Side-chain changes in a minibinder against a bacterial DUF3644 domain-containing protein

Target, the DUF3644 domain-containing protein: MRKRRVWSIQHELLEKAKESALAAVKVFNDPLIKFKSESFTVLMIIAWTYLLHSYYRSKRIEYRYHEVKNKRKKFDRTKRGSYKFWELERCLNDKAYPIDNDAKNNLKFLIGLRHEIEHHMTLNLDDFISGRYQACILNFNKYLTCCAIKICFRLKLIA

Starting minibinder: MTPEEIIERYRAYGFPEEAVDLYREATADGDDDERDYVLELMLQLVIFARNDPDAHAEYKRSQ

Here is the predicted structure of the unmutated complex.
């Protein structure tokens, strides 16, 4: 059933987003974690990616990479045959992106930090970075409520 | 901490009221999973702000 499948997939994406976001904050708060900034950055990017995929799914916006050939979608696939899904950066740059520019800029900052991690740079945690982490999780929580739909109209987005 | 203590501290830090509203709605609806998730997230944000007050100050400046 397509409707039941869409509902189940959207719910699954929301649950994965919620779990990743909670894991990020728990890791950051754990005194035993040495590279908490790096872990927080990666986990929050994952959380936001799932959150935005859930949104795009709910609006029936195709977030899998594809080409249109002969009026049909031909989906891009990995070598293992899995669909290629939009990464966070692509989600942020789509015209249907649902949140404001301030939240987008916060997330682009985190994407920049993730790139430094991928180049084996140690992140030096400071108040500027920590403040942006806190904004990131608070924006996630506010928007998660919006993605749940029933209370979207009462949310005020955080700059 | 009790749920009431968590909410009191969460509010004292000036965090957005939407999480408190969601906690109360989930409790009233008997949605234990959502209730517990939101409460735990509020607790972790309280811990975050307590452990790193300068990060919390930076967040407040970005309001």
């Amino acid at each position: 059933m397509r409707k039941r499948r869409v509902w189940s997939i959207q719910h699954e994406l929301l649950e994965k987003a919620k779990e990743s976001a909670l894991a990020a904050v728990k890791v950051f708060n754990d005194p035993l974690i040495k590279f908490k900034s790096e872990s927080f950055t990666v986990l929050m990017i994952i959380a936001w990616t799932y959150l935005l995929h859930s949104y795009y799914r709910s609006k029936r916006i195709e977030y899998r990479y594809h080409e249109v050939k002969n009026k049909r979608k031909k989906f891009d696939r990995t070598k293992r045959g899995s669909y290629k899904f939009w990464e966070l950066e692509r989600c942020l740059n789509d015209k249907a992106y649902p949140i404001d520019n301030d939240a987008k800029n916060n997330l682009k900052f985190l994407i920049g930090l993730r790139h430094e991690i991928e180049h084996h740079m140690t992140l030096n945690l400071d108040d500027f970075i920590s403040g942006r982490y806190q904004a990131c999780i608070l924006n996630f929580n506010k928007y998660l409520t919006c993605c749940a739909i029933k209370i979207c109209f009462r949310l005020k987005l955080i700059a | 901490m009790t749920p009431e203590e968590i909410i009191e501290r969460y509010r004292a830090y000036g965090f957005p009221e939407e999480a408190v509203d969601l906690y109360r709605e989930a409790t009233a609806d008997g949605d234990d999973d959502e209730r517990d998730y939101v409460l735990e997230l509020m607790l972790q944000l309280v811990i975050f702000a307590r452990n790193d007050p300068d990060a919390h100050a930076e967040y407040k400046r970005s309001q």

All structures and binding outcomes described here were predicted by computation rather than measured.

1. L45Y in the binder gave a likely far poorer binder than the current lead, the starting design. Leu45, in helix 3, had rested against the target's Ile137 and Leu138, whereas the variant could not be placed reliably. Tyrosine was probably too large or too polar for this hydrophobic patch.

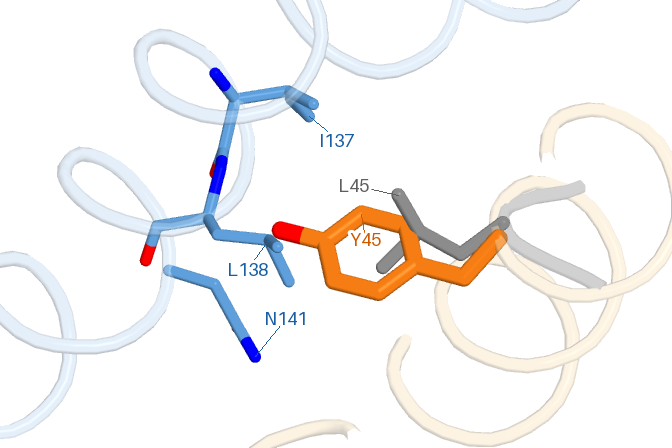
L45Y overlaid on the lead's pose near target Ile137, Leu138 and Asn141, with the old side chain gray, the new one orange and target residues blue. The close-ups each come from a single predicted structure, whose polar contacts are dashed; only those that persist from model to model count as bonds in the text.

2. The model suggested that A49R left affinity for the target much lower than before. Ala49, in helix 3, had only grazed target Gln134. No convincing complex emerged with arginine, perhaps because a long, charged side chain had no room there.

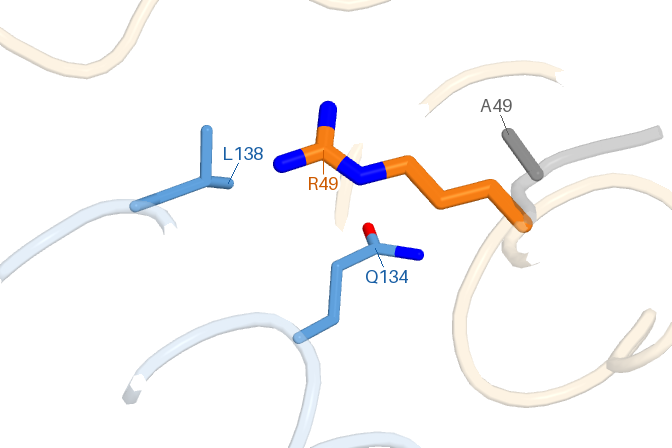
A49R overlaid on the lead's pose beside target Gln134 and Leu138.

3. In the E40W variant, the predicted interaction with the target was greatly weakened. Glu40, in helix 3, had lain against target Leu22 and Lys26 and formed a salt bridge with the lysine. Tryptophan could not supply that charge pairing, which may explain why the binder's placement became uncertain.

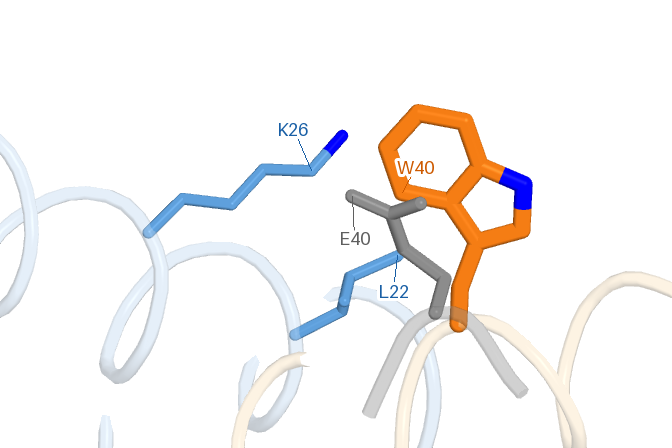
E40W with target Leu22 and Lys26.

4. The binder with Y37A and H56F was predicted to underperform the current lead by a wide margin. Tyr37, in helix 3, had contacted target Lys18 and Leu22 and hydrogen-bonded to the Lys18 backbone, while His56, in helix 4, had hydrogen-bonded to target Gln134. Neither replacement could make those side-chain bonds. The candidate lacked a dependable pose, and the two effects could not be separated.

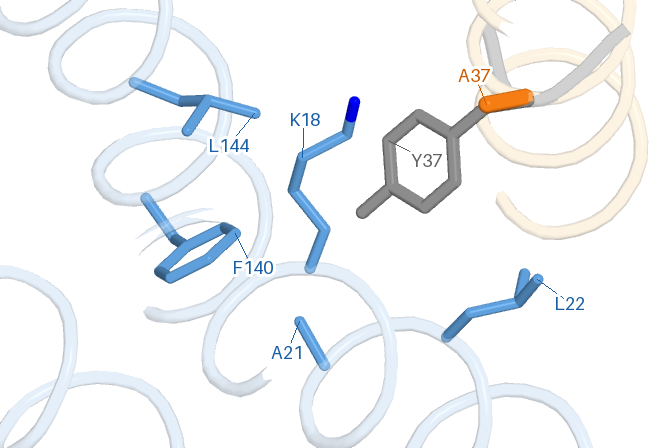
Y37A overlaid on the lead's pose near target Lys18, Ala21 and Leu22.

5. Together, E18D and E40R destabilized the modelled complex. Glu18, in helix 2, had touched target Leu155, and aspartate shortened its reach. Arginine at position 40 replaced the partner of target Lys26 with a like charge. Either mutation could have been responsible, and the new contacts were too uncertain to read.

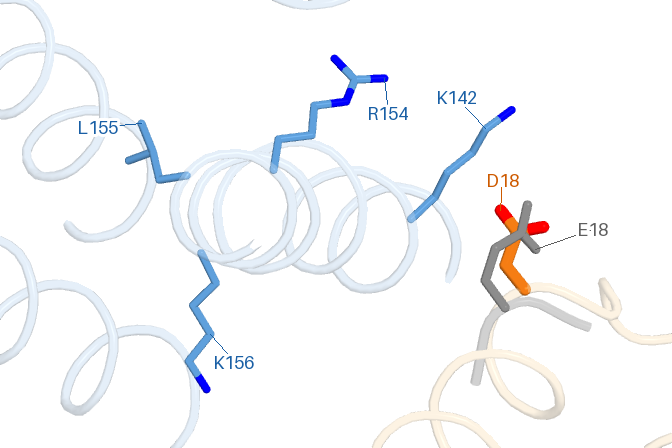
E18D with target Lys142, Arg154, Leu155 and Lys156.

6. Q44L made a likely much poorer binder than the current lead. Gln44, in helix 3, had sat against target Val25 and Lys26, with both backbone and side-chain hydrogen bonding to target Asn29. Leucine offered similar bulk but gave no settled pose, suggesting that the polar amide mattered.

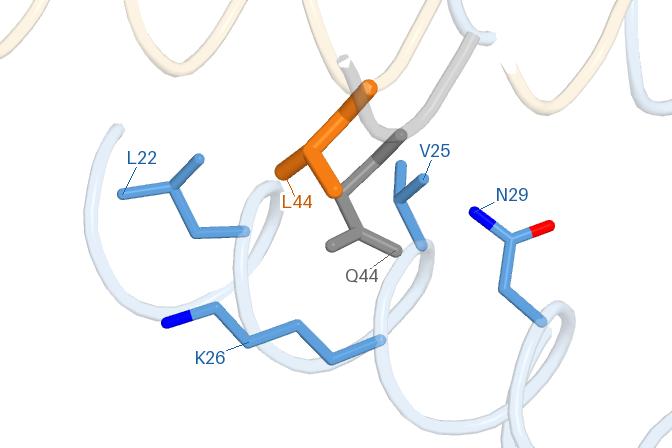
Q44L with target Val25, Lys26 and Asn29.

7. According to the model, E25Q left affinity far lower than before. Glu25, in helix 2, had formed a salt bridge with target Arg154. Glutamine kept nearly the same shape without the charge, so losing that attraction plausibly explained the lack of a well-defined complex.

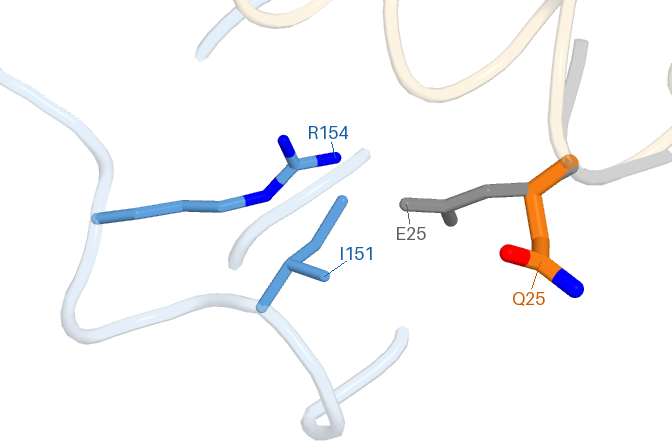
E25Q overlaid on the lead's pose near target Ile151 and Arg154.

8. In the F15L variant, the computed interaction was sharply weakened. Phe15, in a binder loop, had leaned on target Gln134 and Leu138, and the variant could not be positioned with confidence. In this sequence background, the smaller leucine may have provided too little contact.

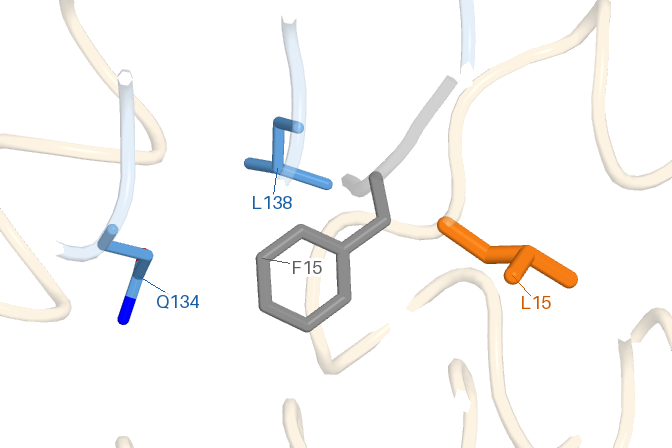
F15L overlaid on the lead's pose beside target Gln134 and Leu138.

9. The binder with H56F and Y59F was expected to fall far short of the current lead. In helix 4, His56 had hydrogen-bonded to target Gln134, and Tyr59 had covered target Gln134, Ala135 and Leu138. Both mutations kept a ring but removed polar atoms, and no reliable pose remained. H56F had now appeared in two unsuccessful pairs, but was never tested alone.

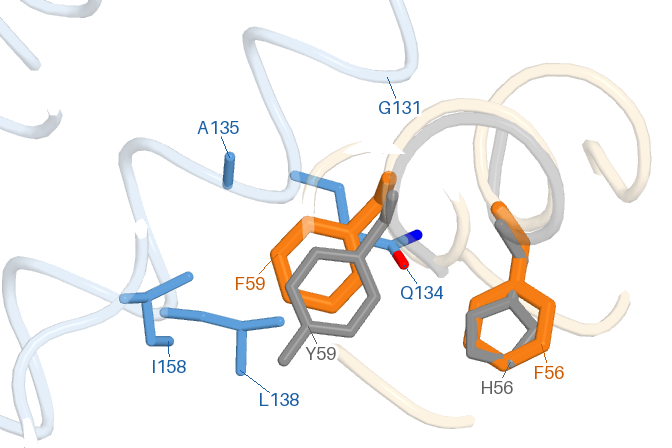
Y59F and H56F overlaid on the lead's pose near target Gln134, Ala135 and Leu138.

10. E40M strongly destabilized the predicted complex, leaving its geometry unresolved. Methionine could in principle have kept Glu40's nonpolar contact with target Leu22, but not its salt bridge to target Lys26. Taken with the tryptophan and arginine candidates, this pointed to a need for negative charge at position 40.

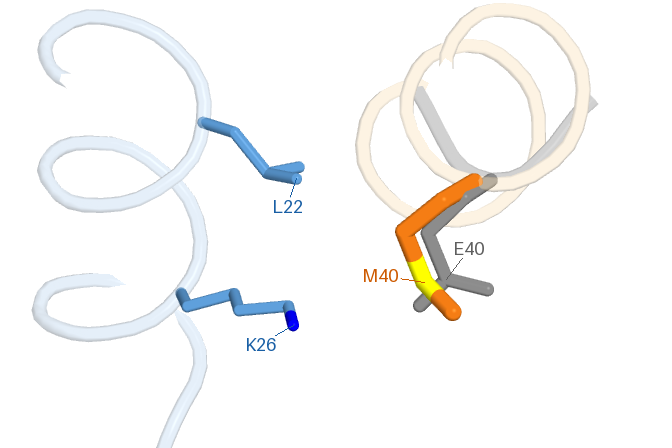
E40M with target Leu22 and Lys26.

11. E18A yielded a likely far poorer binder than the current lead. Alanine removed most of the side chain that had met target Leu155, and no trustworthy pose was found. Glutamate's reach or charge may have mattered, although that contact alone hardly explained so large a drop.

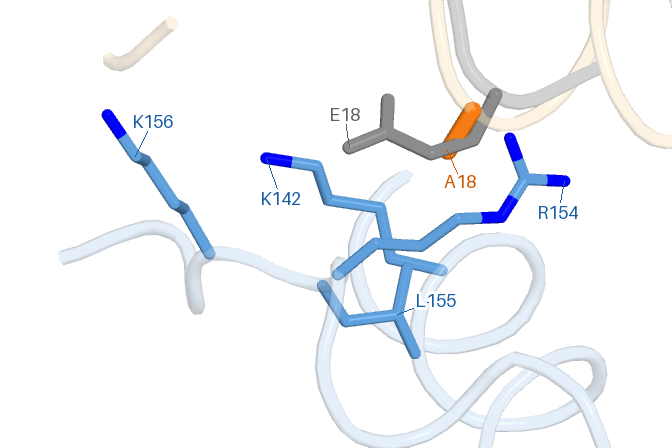
E18A overlaid on the lead's pose near target Lys142, Arg154 and Leu155.

12. The model indicated that D52P left affinity much lower than before. Asp52, in the loop between helices 3 and 4, had hydrogen-bonded to target Ser130 while sitting near the like charge of target Asp127. Proline removed that charge, yet the binder had no clear placement. Its rigid ring may have distorted the loop.

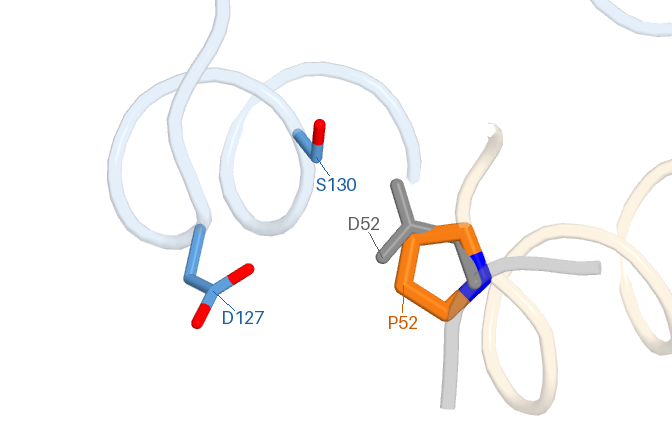
D52P overlaid on the lead's pose beside target Asp127 and Ser130.

13. In the D52N variant, the predicted interaction was greatly strengthened. Asn52 only brushed target Phe28 and Ser130, and both the Ser130 hydrogen bond and the charge conflict with target Asp127 were gone. Binder Glu58 and Tyr59 also lost contact with target Gly131 and Ala135, respectively. Relieving repulsion, without proline's backbone constraint, apparently outweighed these losses. This candidate became the current lead.

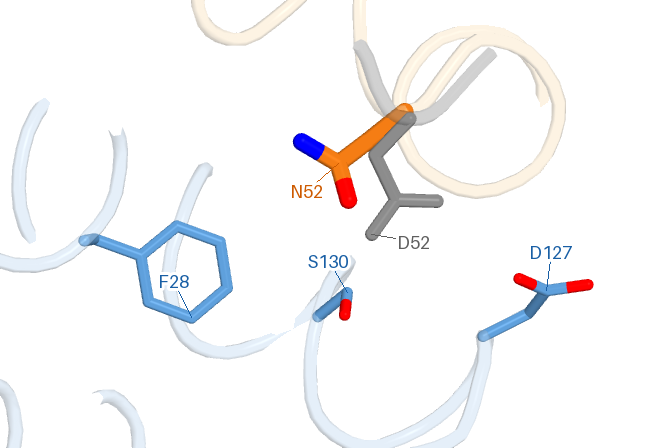
D52N with target Phe28, Asp127 and Ser130.

14. The binder with F15D added was predicted to underperform the current lead severely. In that lead, Phe15 had rested on target Leu138, while the aspartate variant gave no credible pose. A short, charged side chain was probably a poor partner for this hydrophobic surface.

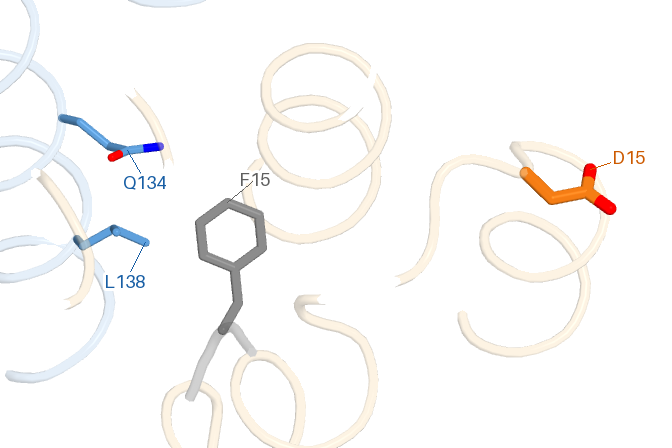
F15D overlaid on the lead's pose near target Gln134 and Leu138.

15. Y37D greatly destabilized the computed complex. Tyr37's contacts with target Lys18 and Leu22 disappeared, including the hydrogen bond, and Asp37 sat near the like charge of target Glu15. Elsewhere, binder Tyr10 gained a hydrogen bond to target Asn141, binder His56 gained a backbone one with target Gln134, and binder Asp54 escaped its conflict with target Asp127. These gains seemingly could not offset the missing ring and the new repulsion.

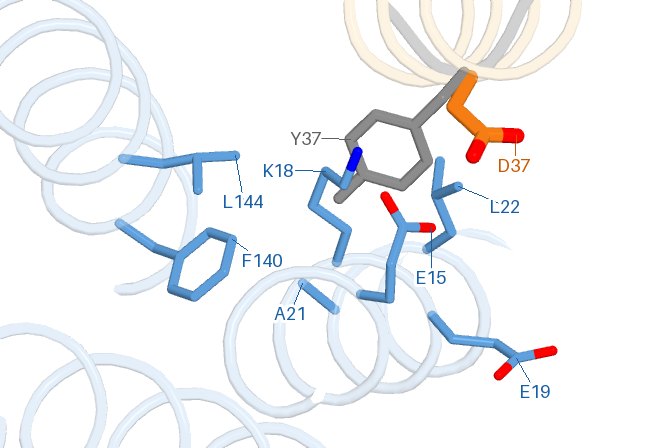
Y37D with target Glu15, Lys18 and Leu22.

16. D54E produced a likely better binder than the current lead. Asp54, in helix 4, had held its negative charge close to target Asp127, whereas Glu54 touched that residue without the same conflict. The extra methylene may have let the carboxylate point away. D54E was carried forward with D52N.

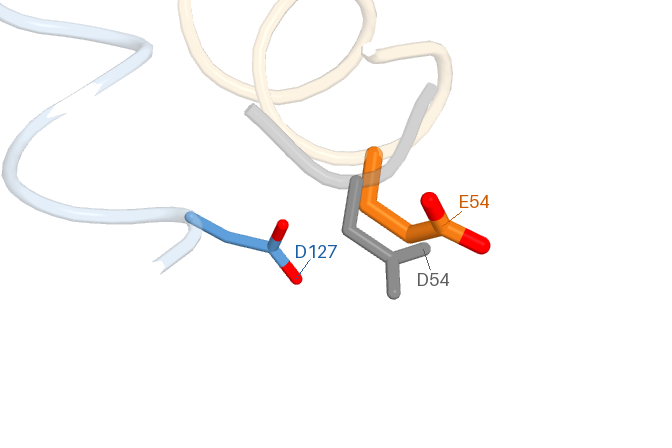
D54E with target Asp127.

17. The model suggested that F15L and L22K together left affinity higher than before. Leu15 kept the loop's contact with target Leu138, which binder Pro16 now also touched. In helix 2, binder Lys22 met target Thr145, as the leucine had. F15L had fared badly in the starting design, so its effect may have depended on L22K or on the mutations at 52 and 54. Neither new mutation could be credited alone, and both were kept.

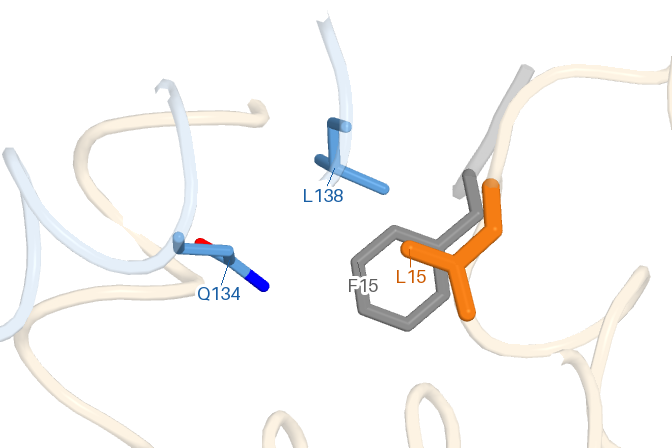
F15L with target Gln134 and Leu138.

The best design overall was candidate 17, which carried F15L, L22K, D52N and D54E. It had a confidently modelled interface and ranked far above the start in predicted binding.

Final sequence: MTPEEIIERYRAYGLPEEAVDKYREATADGDDDERDYVLELMLQLVIFARNNPEAHAEYKRSQ

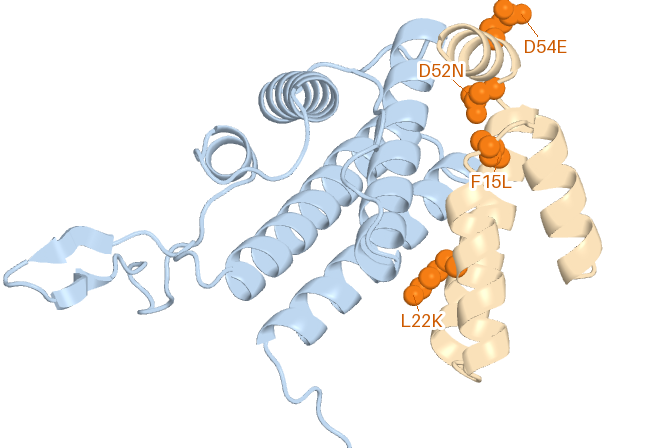
The whole final complex, with the target pale blue, the binder pale orange and the side chains that differ from the start as orange spheres.

Against this target, the predictions favored an interface built around binder helix 3. It carried tyrosine at 37 against target Lys18 and Leu22, glutamate at 40 opposite target Lys26, glutamine at 44 for hydrogen bonding to target Asn29, leucine at 45 on target Ile137 and Leu138, and a small alanine at 49. Binder Glu34 paired with target Lys18, and binder Phe48 lay against target Phe28, Tyr133 and Gln134, though neither was varied.

Around that helix, the predictions favored a hydrophobic residue at binder position 15, with leucine succeeding only alongside the other final mutations. They also favored keeping Glu18, Glu25 and the His56 and Tyr59 pair, although Glu25's salt bridge was absent from the final interface. Near target Asp127, they preferred neutral asparagine at 52 and the longer glutamate at 54. The changes to avoid in the binder were aspartate next to the target's acidic or hydrophobic residues, loss of the negative charge at 40 or the amide at 44, bulky replacements at 45 and 49, and proline at 52.